Redesigning a minibinder against bacterioferritin

The target is bacterioferritin from Halobacteroidaceae.

Target sequence: MNKKLLLASLNWFYTLELEQVTLYEEQHRASNDDYIKEVLKHLADVEKGHVENIKKSIRELGSEPSRVGEIIGPIFGKPFSELTTMFGTVNLFNINILLESRAAHDYYKLINEVKDQGLLDVLIRNSIEEDMHRSWFVEQKRQLNKKKFKGQI

Starting binder sequence: DEKERRKRRRRDDLLREVLEALSEFVDELEKLSEKLKAVRRKTNDGDDDEDALKNVIKFLDRFFDRLQRIMMPVVLLELED

Predicted complex (target, then binder):
């Protein structure tokens, strides 16, 4: 993969990570469940760590992170807040699962094309964390469905 | 010079496309929100919410595909600065 394409891919990923931070912070703010609220805060902090790791990788390649991603991410805040009001936090976790699945998929694609071991270590670690986040959201939806089923019995 | 003028026009065009895609995203979510509010006033059925949420997910998936496609050239041009 040539250096410019690699940098473009890393900057796209930087944008997605910023969007995930925005979503998790809005969901944290909107959640009334103390456990979910604290986990969402932790997940937002982990995603901020991904943002910083990707920024560092871009700089090690001799470039700077794109400012376009910084403009786009915050625009999602109001739409995400409205969706949270309509569906509630746990039902909205389908959006989190979508974003985590796309992120994990994008990490796997890039991992297959990168030769630098330092960058591979960042991409692999971030990919594992995205899969762990996705699994937590899937479990929260499963518990919501289980509560609905118990309420019917 | 002409090369720099052409790069600036291309950058402006691509940025406009990104902003248009974002504006369309916001508009579509607002339209969905208003349709759900209207349905809820007539019914108190959670099944409509599940279908609406599935439509939001499909829209977001397509939106992110589109956004990635138009943002990568913008990022490449910005990195050249």
């Amino acid at each position: 993969m040539n250096k410019k394409l690699l940098l473009a891919s890393l900057n796209w990923f930087y944008t997605l990570e910023l969007e995930q931070v925005t979503l998790y912070e809005e969901q944290h703010r909107a959640s009334n469940d103390d456990y979910i609220k604290e986990v969402l805060k932790h997940l937002a902090d982990v995603e901020k760590g991904h943002v910083e790791n990707i920024k560092k990788s871009i700089r090690e390649l001799g470039s700077e992170p794109s400012r376009v991603g910084e403009i786009i991410g915050p625009i999602f805040g109001k739409p995400f807040s409205e969706l949270t009001t309509m569906f509630g936090t746990v039902n909205l976790f389908n959006i989190n699962i979508l974003l985590e699945s796309r992120a994990a998929h994008d990490y796997y694609k890039l991992i297959n094309e990168v030769k630098d071991q330092g960058l591979l270590d960042v991409l692999i670690r971030n990919s594992i964390e995205e899969d762990m986040h996705r699994s937590w959201f899937v479990e929260q939806k499963r518990q919501l469905n289980k509560k609905k089923f118990k309420g019917q019995i | 010079d002409e090369k720099e003028r052409r790069k600036r026009r291309r950058r402006d065009d691509l940025l406009r496309e990104v902003l248009e895609a974002l504006s369309e995203f916001v508009d579509e979510l607002e339209k969905l929100s208003e349709k759900l509010k209207a349905v809820r006033r007539k019914t108190n059925d959670g099944d409509d919410d599940e279908d609406a949420l599935k439509n939001v997910i499909k829209f977001l998936d397509r939106f992110f595909d589109r956004l990635q496609r138009i943002m990568m050239p913008v990022v490449l041009l910005e990195l050249e600065d």

All structures and binding outcomes here are computed predictions, and none comes from an experiment.

Candidate 1. In the binder's second helix, Leu60 touches target Ile95, and Leu67 touches target Trp12 and Ile72. What does p.Leu60Ile/p.Leu67Lys do?

Result: The pair is computed to be unfavorable, with no reliable placement on the target. Burying lysine's charge among nonpolar groups may be responsible, though neither substitution is tested alone. The starting sequence remains the working design.

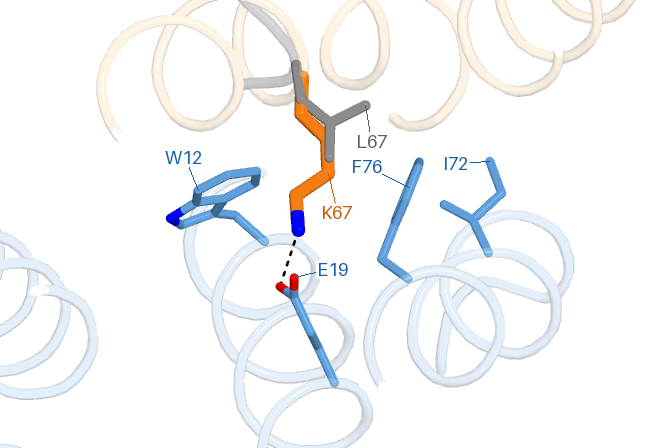
Binder p.Leu67Lys, old side chain gray and new orange, with target Trp12, Glu19, Ile72 and Phe76 in blue. Throughout, dashed lines are the polar contacts of just the one model drawn; some don't hold up in repeat predictions, and the text doesn't count them.

Candidate 2. Binder Leu22 meets target Ile72 and Phe76, Ala52 meets target Phe87, Leu76 meets target Lys4 and Ala8, and Glu78 hydrogen-bonds to target Ser66. How does p.Leu22Phe/p.Ala52Gly/p.Leu76Asn/p.Glu78Met fare?

Result: It is computed to be unfavorable and is dropped. Phe22 shifts to target Pro74 and Ile75, Met78 reaches target Val68, and Gly52 and Asn76 only graze their partners. Thinner nonpolar packing may explain the loss.

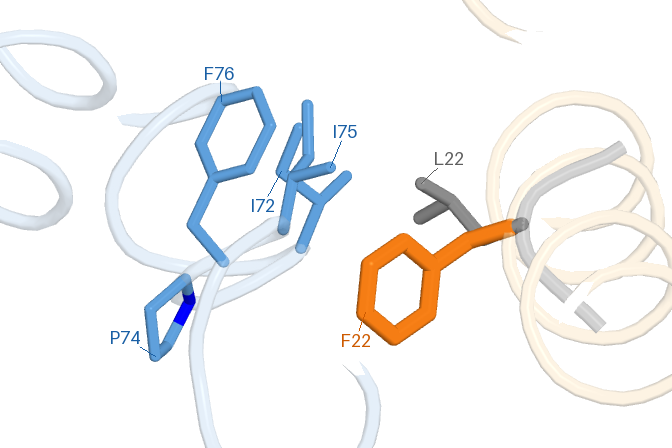
Binder p.Leu22Phe with target Ile72, Pro74, Ile75 and Phe76.

Candidate 3. Binder Phe64, in the second helix, lies against target Leu16, Glu19, Leu99 and Arg102. What follows from p.Phe64Ala?

Result: Alanine is computed to be unfavorable and is not kept. No dependable binding arrangement emerges, suggesting that the ring anchors this helix.

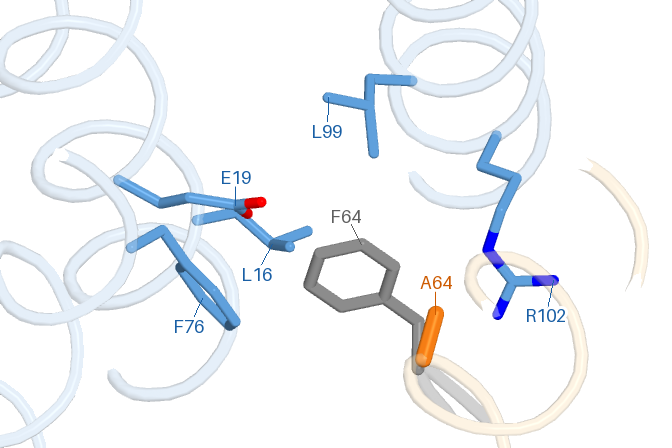
Binder p.Phe64Ala with target Leu16, Glu19, Phe76, Leu99 and Arg102.

Candidate 4. Binder Arg9, in the first helix, has no lasting target contact. Does p.Arg9Gln matter?

Result: The substitution is computed to be neutral and is left out. Glutamine finds no partner either, which probably explains the indifference.

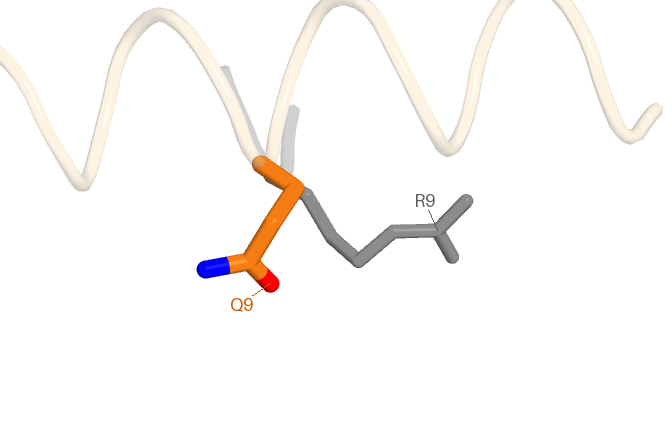
Binder p.Arg9Gln, with no target residue near enough to draw.

Candidate 5. Binder Asp65 forms a salt bridge with target Arg102, and Leu79 touches target Leu7. What about p.Asp65His/p.Leu79Val?

Result: The effect is computed to be neutral, so the working design stands. His65 hydrogen-bonds to and rests against target Arg102, while Val79 touches target Lys4 and Leu7, plausibly an even trade.

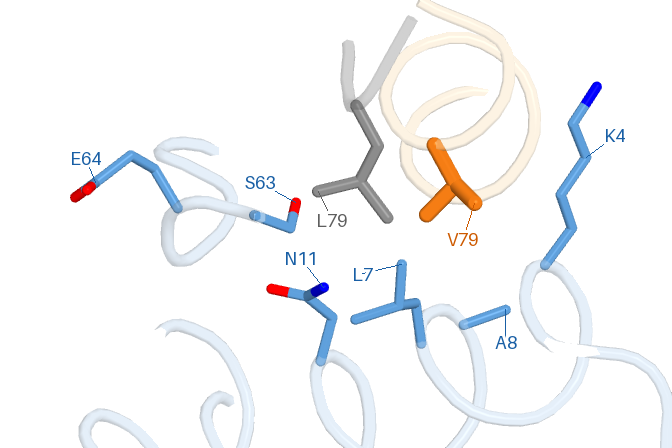
Binder p.Leu79Val with nearby target residues, including Lys4 and Leu7.

Candidate 6. Binder Ala21 lacks a steady partner, Phe25 touches target Phe76 and Pro79, Leu60 touches target Ile95, and Met71 touches target Trp12, Thr15, Val68 and Ile72. What comes of p.Ala21Leu/p.Phe25Tyr/p.Leu60Lys/p.Met71Val?

Result: This set is computed to be favorable and becomes the working design. Leu21 and Tyr25 contact target Phe76, with Tyr25 hydrogen-bonding to its backbone. Lys60 lies along target Phe80 and forms a salt bridge with target Glu19, while Val71 retains target Trp12 and Ile72. Lysine's nonpolar stem and charged tip may suit this mixed surface, but no single substitution can take the credit.

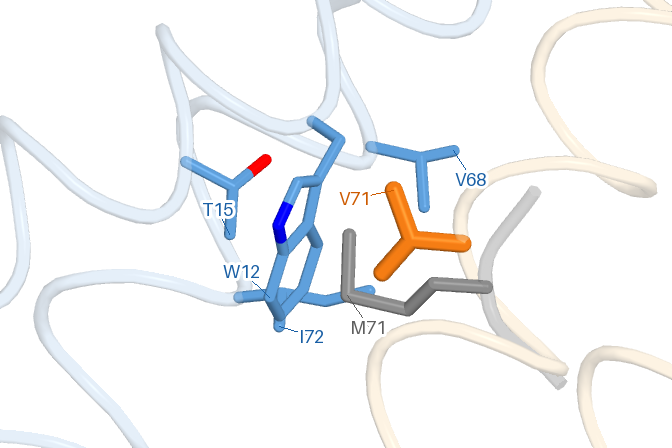
Binder p.Met71Val with target Trp12, Thr15, Val68 and Ile72.

Candidate 7. Binder Phe59, in the second helix, makes no persistent target contact. What does p.Phe59Tyr change?

Result: The added hydroxyl is computed to be unfavorable, so phenylalanine stays. Tyr59 also lacks a partner, and although binder Leu21 leaves target Phe76, the contacts offer no clear explanation.

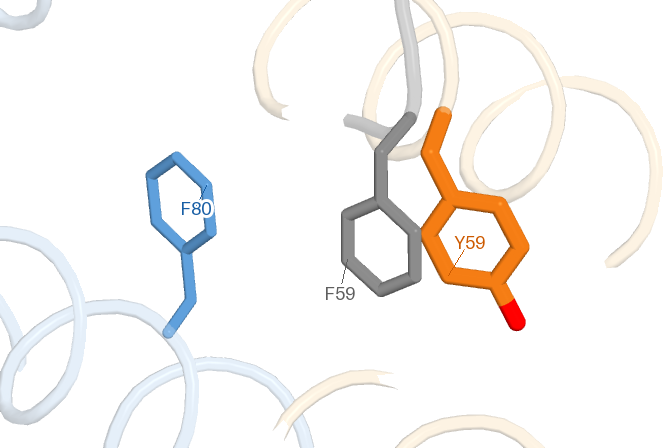
Binder p.Phe59Tyr with target Phe80.

Candidate 8. Near the binder's C-terminus, Glu78 hydrogen-bonds to target Ser66. How does p.Glu78Asp compare?

Result: The shorter acid is computed to be favorable and is carried forward. Asp78 loses that bond and only brushes target Val68. Elsewhere, binder Ile57 gains target Leu99, and binder Phe63 and Phe64 gain target Phe76, while other contacts lapse. The benefit may be indirect, since the local contacts do not explain it.

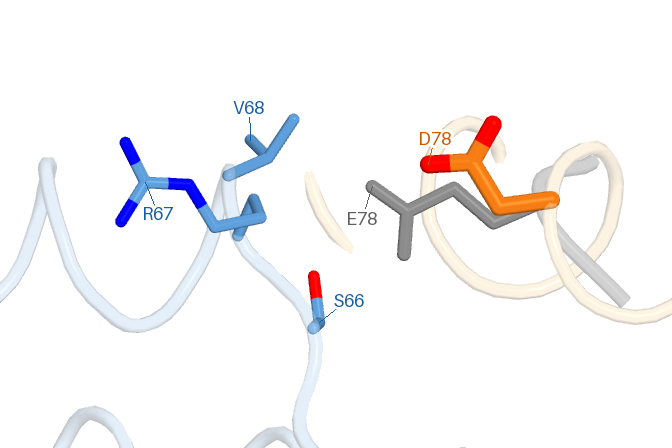
Binder p.Glu78Asp with target Ser66, Arg67 and Val68.

Candidate 9. Binder Glu2 has no regular partner, and Asp49, in the loop between the helices, grazes target Asn91. What happens with p.Glu2Ser/p.Asp49Leu?

Result: Computed to be favorable, the pair joins the working design. Ser2 stays unengaged, whereas Leu49 nestles against target Phe87 and Asn91 and makes a backbone hydrogen bond with the latter. Binder Arg40 also reaches target Phe87, and binder Glu50 forms a salt bridge with target Lys141. A better-seated loop is a plausible cause, though neither substitution is isolated.

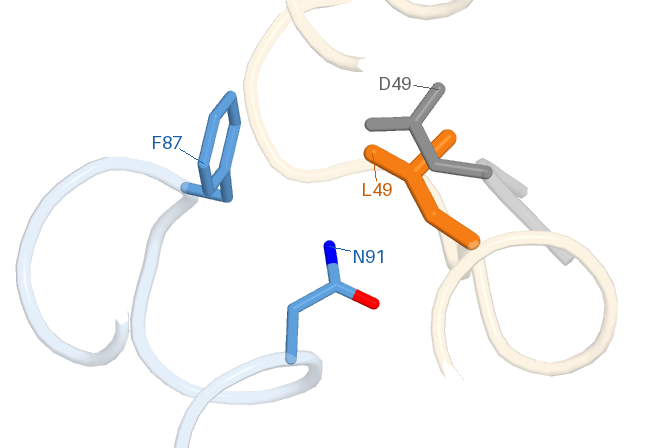
Binder p.Asp49Leu with target Phe87 and Asn91.

Candidate 10. Binder Asp61 forms a salt bridge with target Arg102, and Phe64 now touches target Trp12, Leu16, Glu19 and Phe76. What does p.Asp61Ser/p.Phe64Leu do?

Result: It is computed to be strongly unfavorable and is discarded. Ser61 hardly reaches target Arg102, and Leu64 keeps only target Leu16. Losing both charge pairing and aromatic packing probably matters.

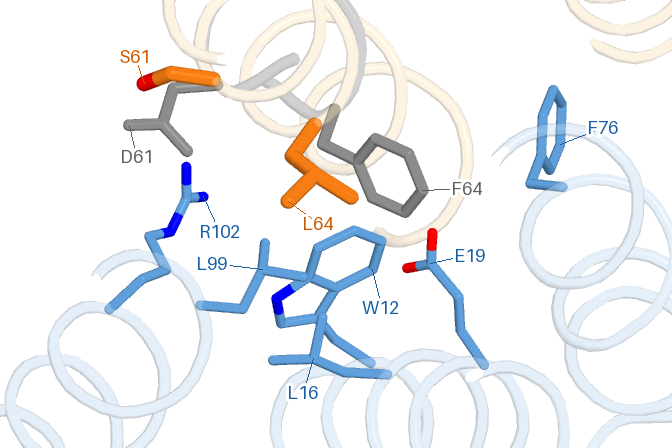
Binder p.Asp61Ser/p.Phe64Leu with target Trp12, Leu16, Glu19, Phe76, Leu99 and Arg102.

Candidate 11. Binder Leu29 touches target Pro79 and Phe80, Asp65 pairs with target Arg102, Leu67 meets target Trp12, Ile72 and Phe76, and Val74 meets target Val68. How does p.Leu29Phe/p.Asp65Lys/p.Leu67Phe/p.Val74Asn fare?

Result: The combination is computed to be strongly unfavorable and is set aside. The binder cannot be placed reliably. Larger rings may crowd the interface, and Lys65 may repel target Arg102.

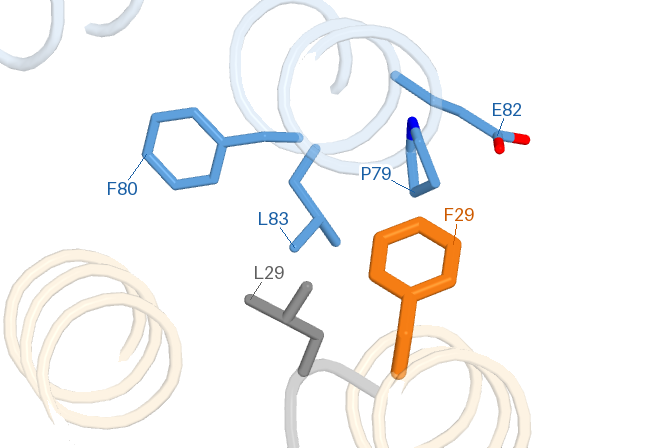
Binder p.Leu29Phe with target Pro79, Phe80, Glu82 and Leu83.

Candidate 12. Binder Arg11 and Lys54 skim target Val68 and Leu98, respectively. Binder Leu29 contacts target Pro79 and Phe80, and Val71 contacts target Trp12 and Ile72. What about p.Arg11Met/p.Leu29Gln/p.Lys54Tyr/p.Val71Ala?

Result: Together these are computed to be strongly unfavorable, and none is kept. The binder shifts, Met11 and Tyr54 have no steady partners, Gln29 keeps only target Phe80, and Ala71 only target Trp12. Reduced nonpolar contact along both helices may be the cause.

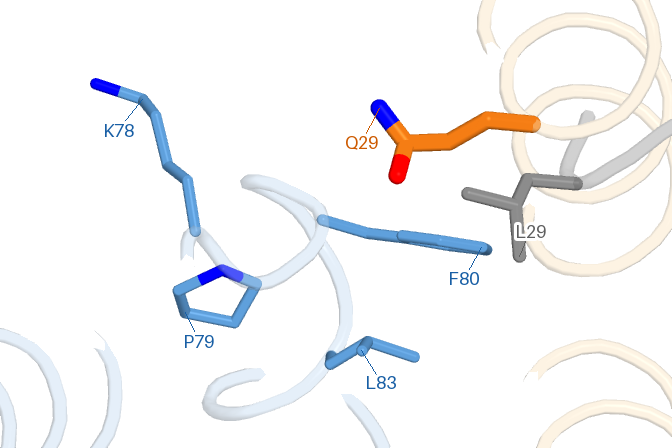
Binder p.Leu29Gln with target Lys78, Pro79, Phe80 and Leu83.

Candidate 13. Binder Leu53 touches target Asn91 and Ile95, while Phe64 sits among target Trp12, Leu16, Glu19 and Phe76. What follows from p.Leu53Phe/p.Phe64Leu?

Result: The exchange is computed to be strongly unfavorable and is rejected. Phe53 meets target Thr84, Phe87 and Asn91, and Leu64 turns to target Leu99 and Arg102. A ring at 53 apparently cannot replace one at 64.

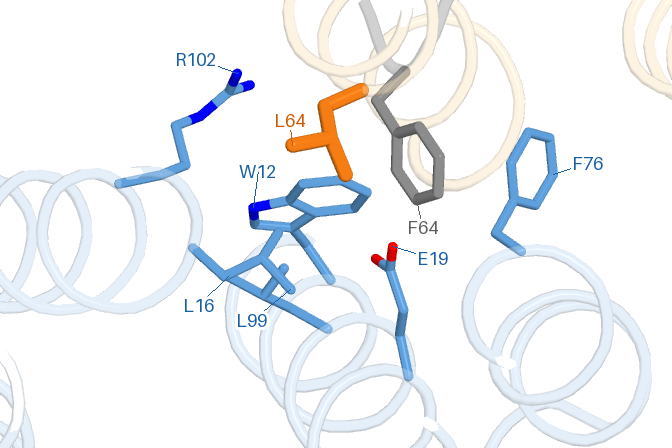
Binder p.Phe64Leu with target Trp12, Leu16, Glu19, Phe76, Leu99 and Arg102.

Candidate 14. With binder Leu29 on target Pro79 and Phe80, and binder Phe64 in the same pocket as before, what does p.Leu29Val/p.Phe64Leu bring?

Result: This pair too is computed to be strongly unfavorable and is dropped. Val29 touches target Pro79 and Leu83, and Leu64 only target Arg102. The vacated pocket is again the suspect.

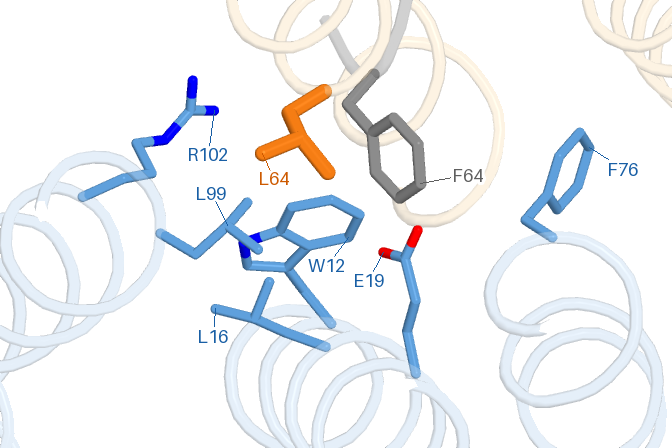
Binder p.Phe64Leu beside target Trp12, Leu16, Glu19, Phe76, Leu99 and Arg102.

Candidate 15. Along the binder's first helix, Leu29 meets target Pro79 and Phe80, and Leu36 meets target Phe87. How does p.Leu29Val/p.Leu36Val compare?

Result: The valines are computed to be neutral and are not adopted. Val29 touches target Pro79 and Leu83, and Val36 target Met86 and Phe87, apparently preserving enough nonpolar contact. This points to Leu64 as the previous candidate's problem.

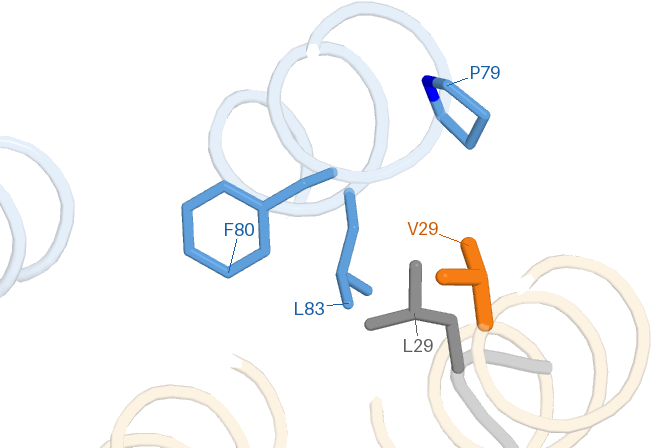
Binder p.Leu29Val with target Pro79, Phe80 and Leu83.

Candidate 16. Binder Asp61 pairs its charge with target Arg102. What does p.Asp61Ser do alone?

Result: Serine is computed to be unfavorable, so aspartate stays. Ser61 hydrogen-bonds to target Arg102, probably a poor substitute for the salt bridge.

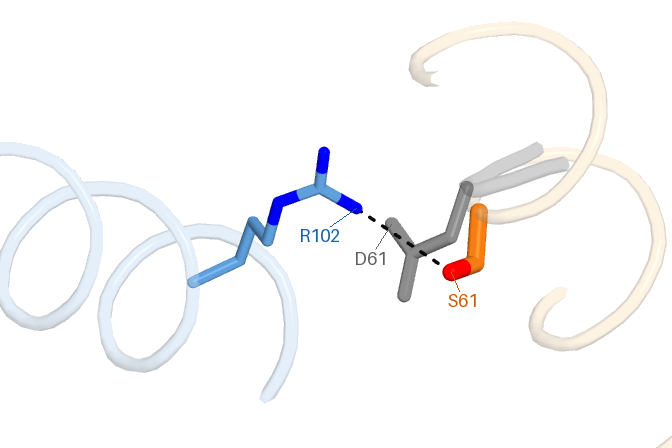
Binder p.Asp61Ser with target Arg102.

Candidate 17. Binder Phe64 contacts target Trp12, Leu16, Glu19 and Phe76. What does p.Phe64Leu do alone?

Result: Even by itself it is computed to be strongly unfavorable, and phenylalanine is retained. Leu64 touches only target Arg102. Hydrophobicity seems insufficient without the broad, flat ring, and this substitution could account for much of the loss in candidates 10, 13 and 14.

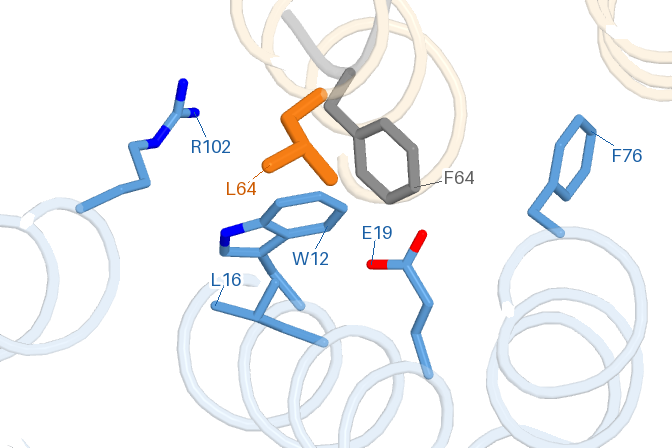
Binder p.Phe64Leu with target Trp12, Leu16, Glu19, Phe76 and Arg102.

Candidate 18. Binder Leu79, near the tip of the second helix, rests against target Lys4 and Leu7. What happens with p.Leu79Glu?

Result: Glutamate is computed to be unfavorable and is not kept. It holds target Leu7 and hydrogen-bonds to target Ser63 but leaves target Lys4, and binder Asp65 loses its salt bridge. Since valine is tolerated in candidate 5, this position appears to prefer a nonpolar side chain.

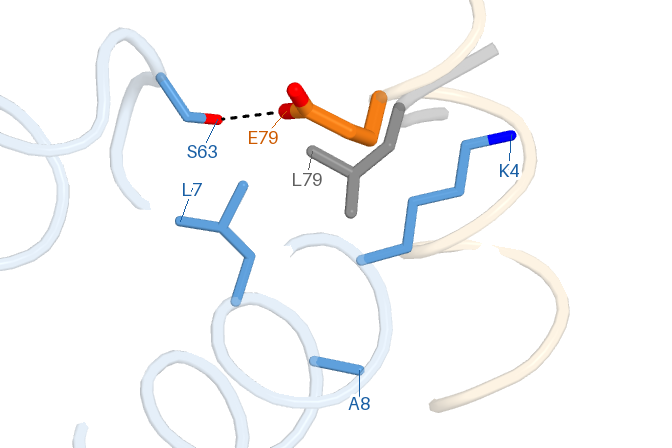
Binder p.Leu79Glu with target Lys4, Leu7, Ala8 and Ser63.

The best design overall is candidate 9, computed to be strongly favorable relative to the start. It carries p.Glu2Ser/p.Ala21Leu/p.Phe25Tyr/p.Asp49Leu/p.Leu60Lys/p.Met71Val/p.Glu78Asp.

Final binder sequence: DSKERRKRRRRDDLLREVLELLSEYVDELEKLSEKLKAVRRKTNDGDDLEDALKNVIKFKDRFFDRLQRIVMPVVLLDLED

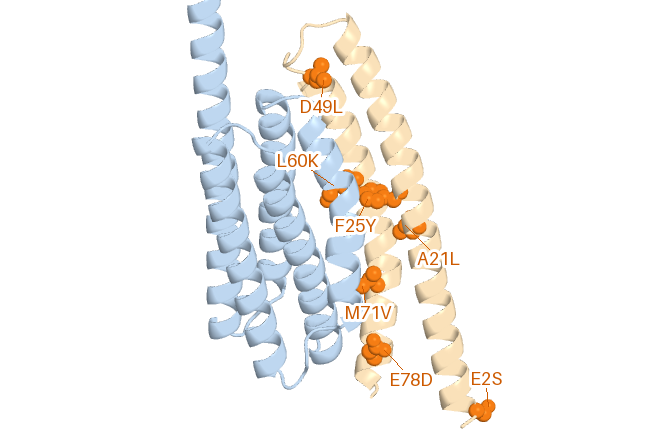
The final complex, with the target pale blue, the binder pale orange and side chains that differ from the start as orange spheres.

Against this target, the predictions most clearly favor phenylalanine at binder position 64, among target Trp12, Leu16, Glu19 and Phe76, and aspartate at 61, facing target Arg102. They also favor aliphatic side chains at binder positions 29, 36, 67, 71 and 79, along the target's nonpolar surface. Binder Leu21 and Tyr25 near target Phe76, Lys60 near target Glu19, and Leu49 near target Phe87 are supported only as parts of combinations, while binder Asp78 is favored for no evident local reason.

The predictions argue against shrinking binder Phe64, removing the charge at 61, or placing glutamate at 79 or tyrosine at 59. Less directly, they discourage polar or bulkier replacements at 29 and 67, and a positive charge opposite target Arg102.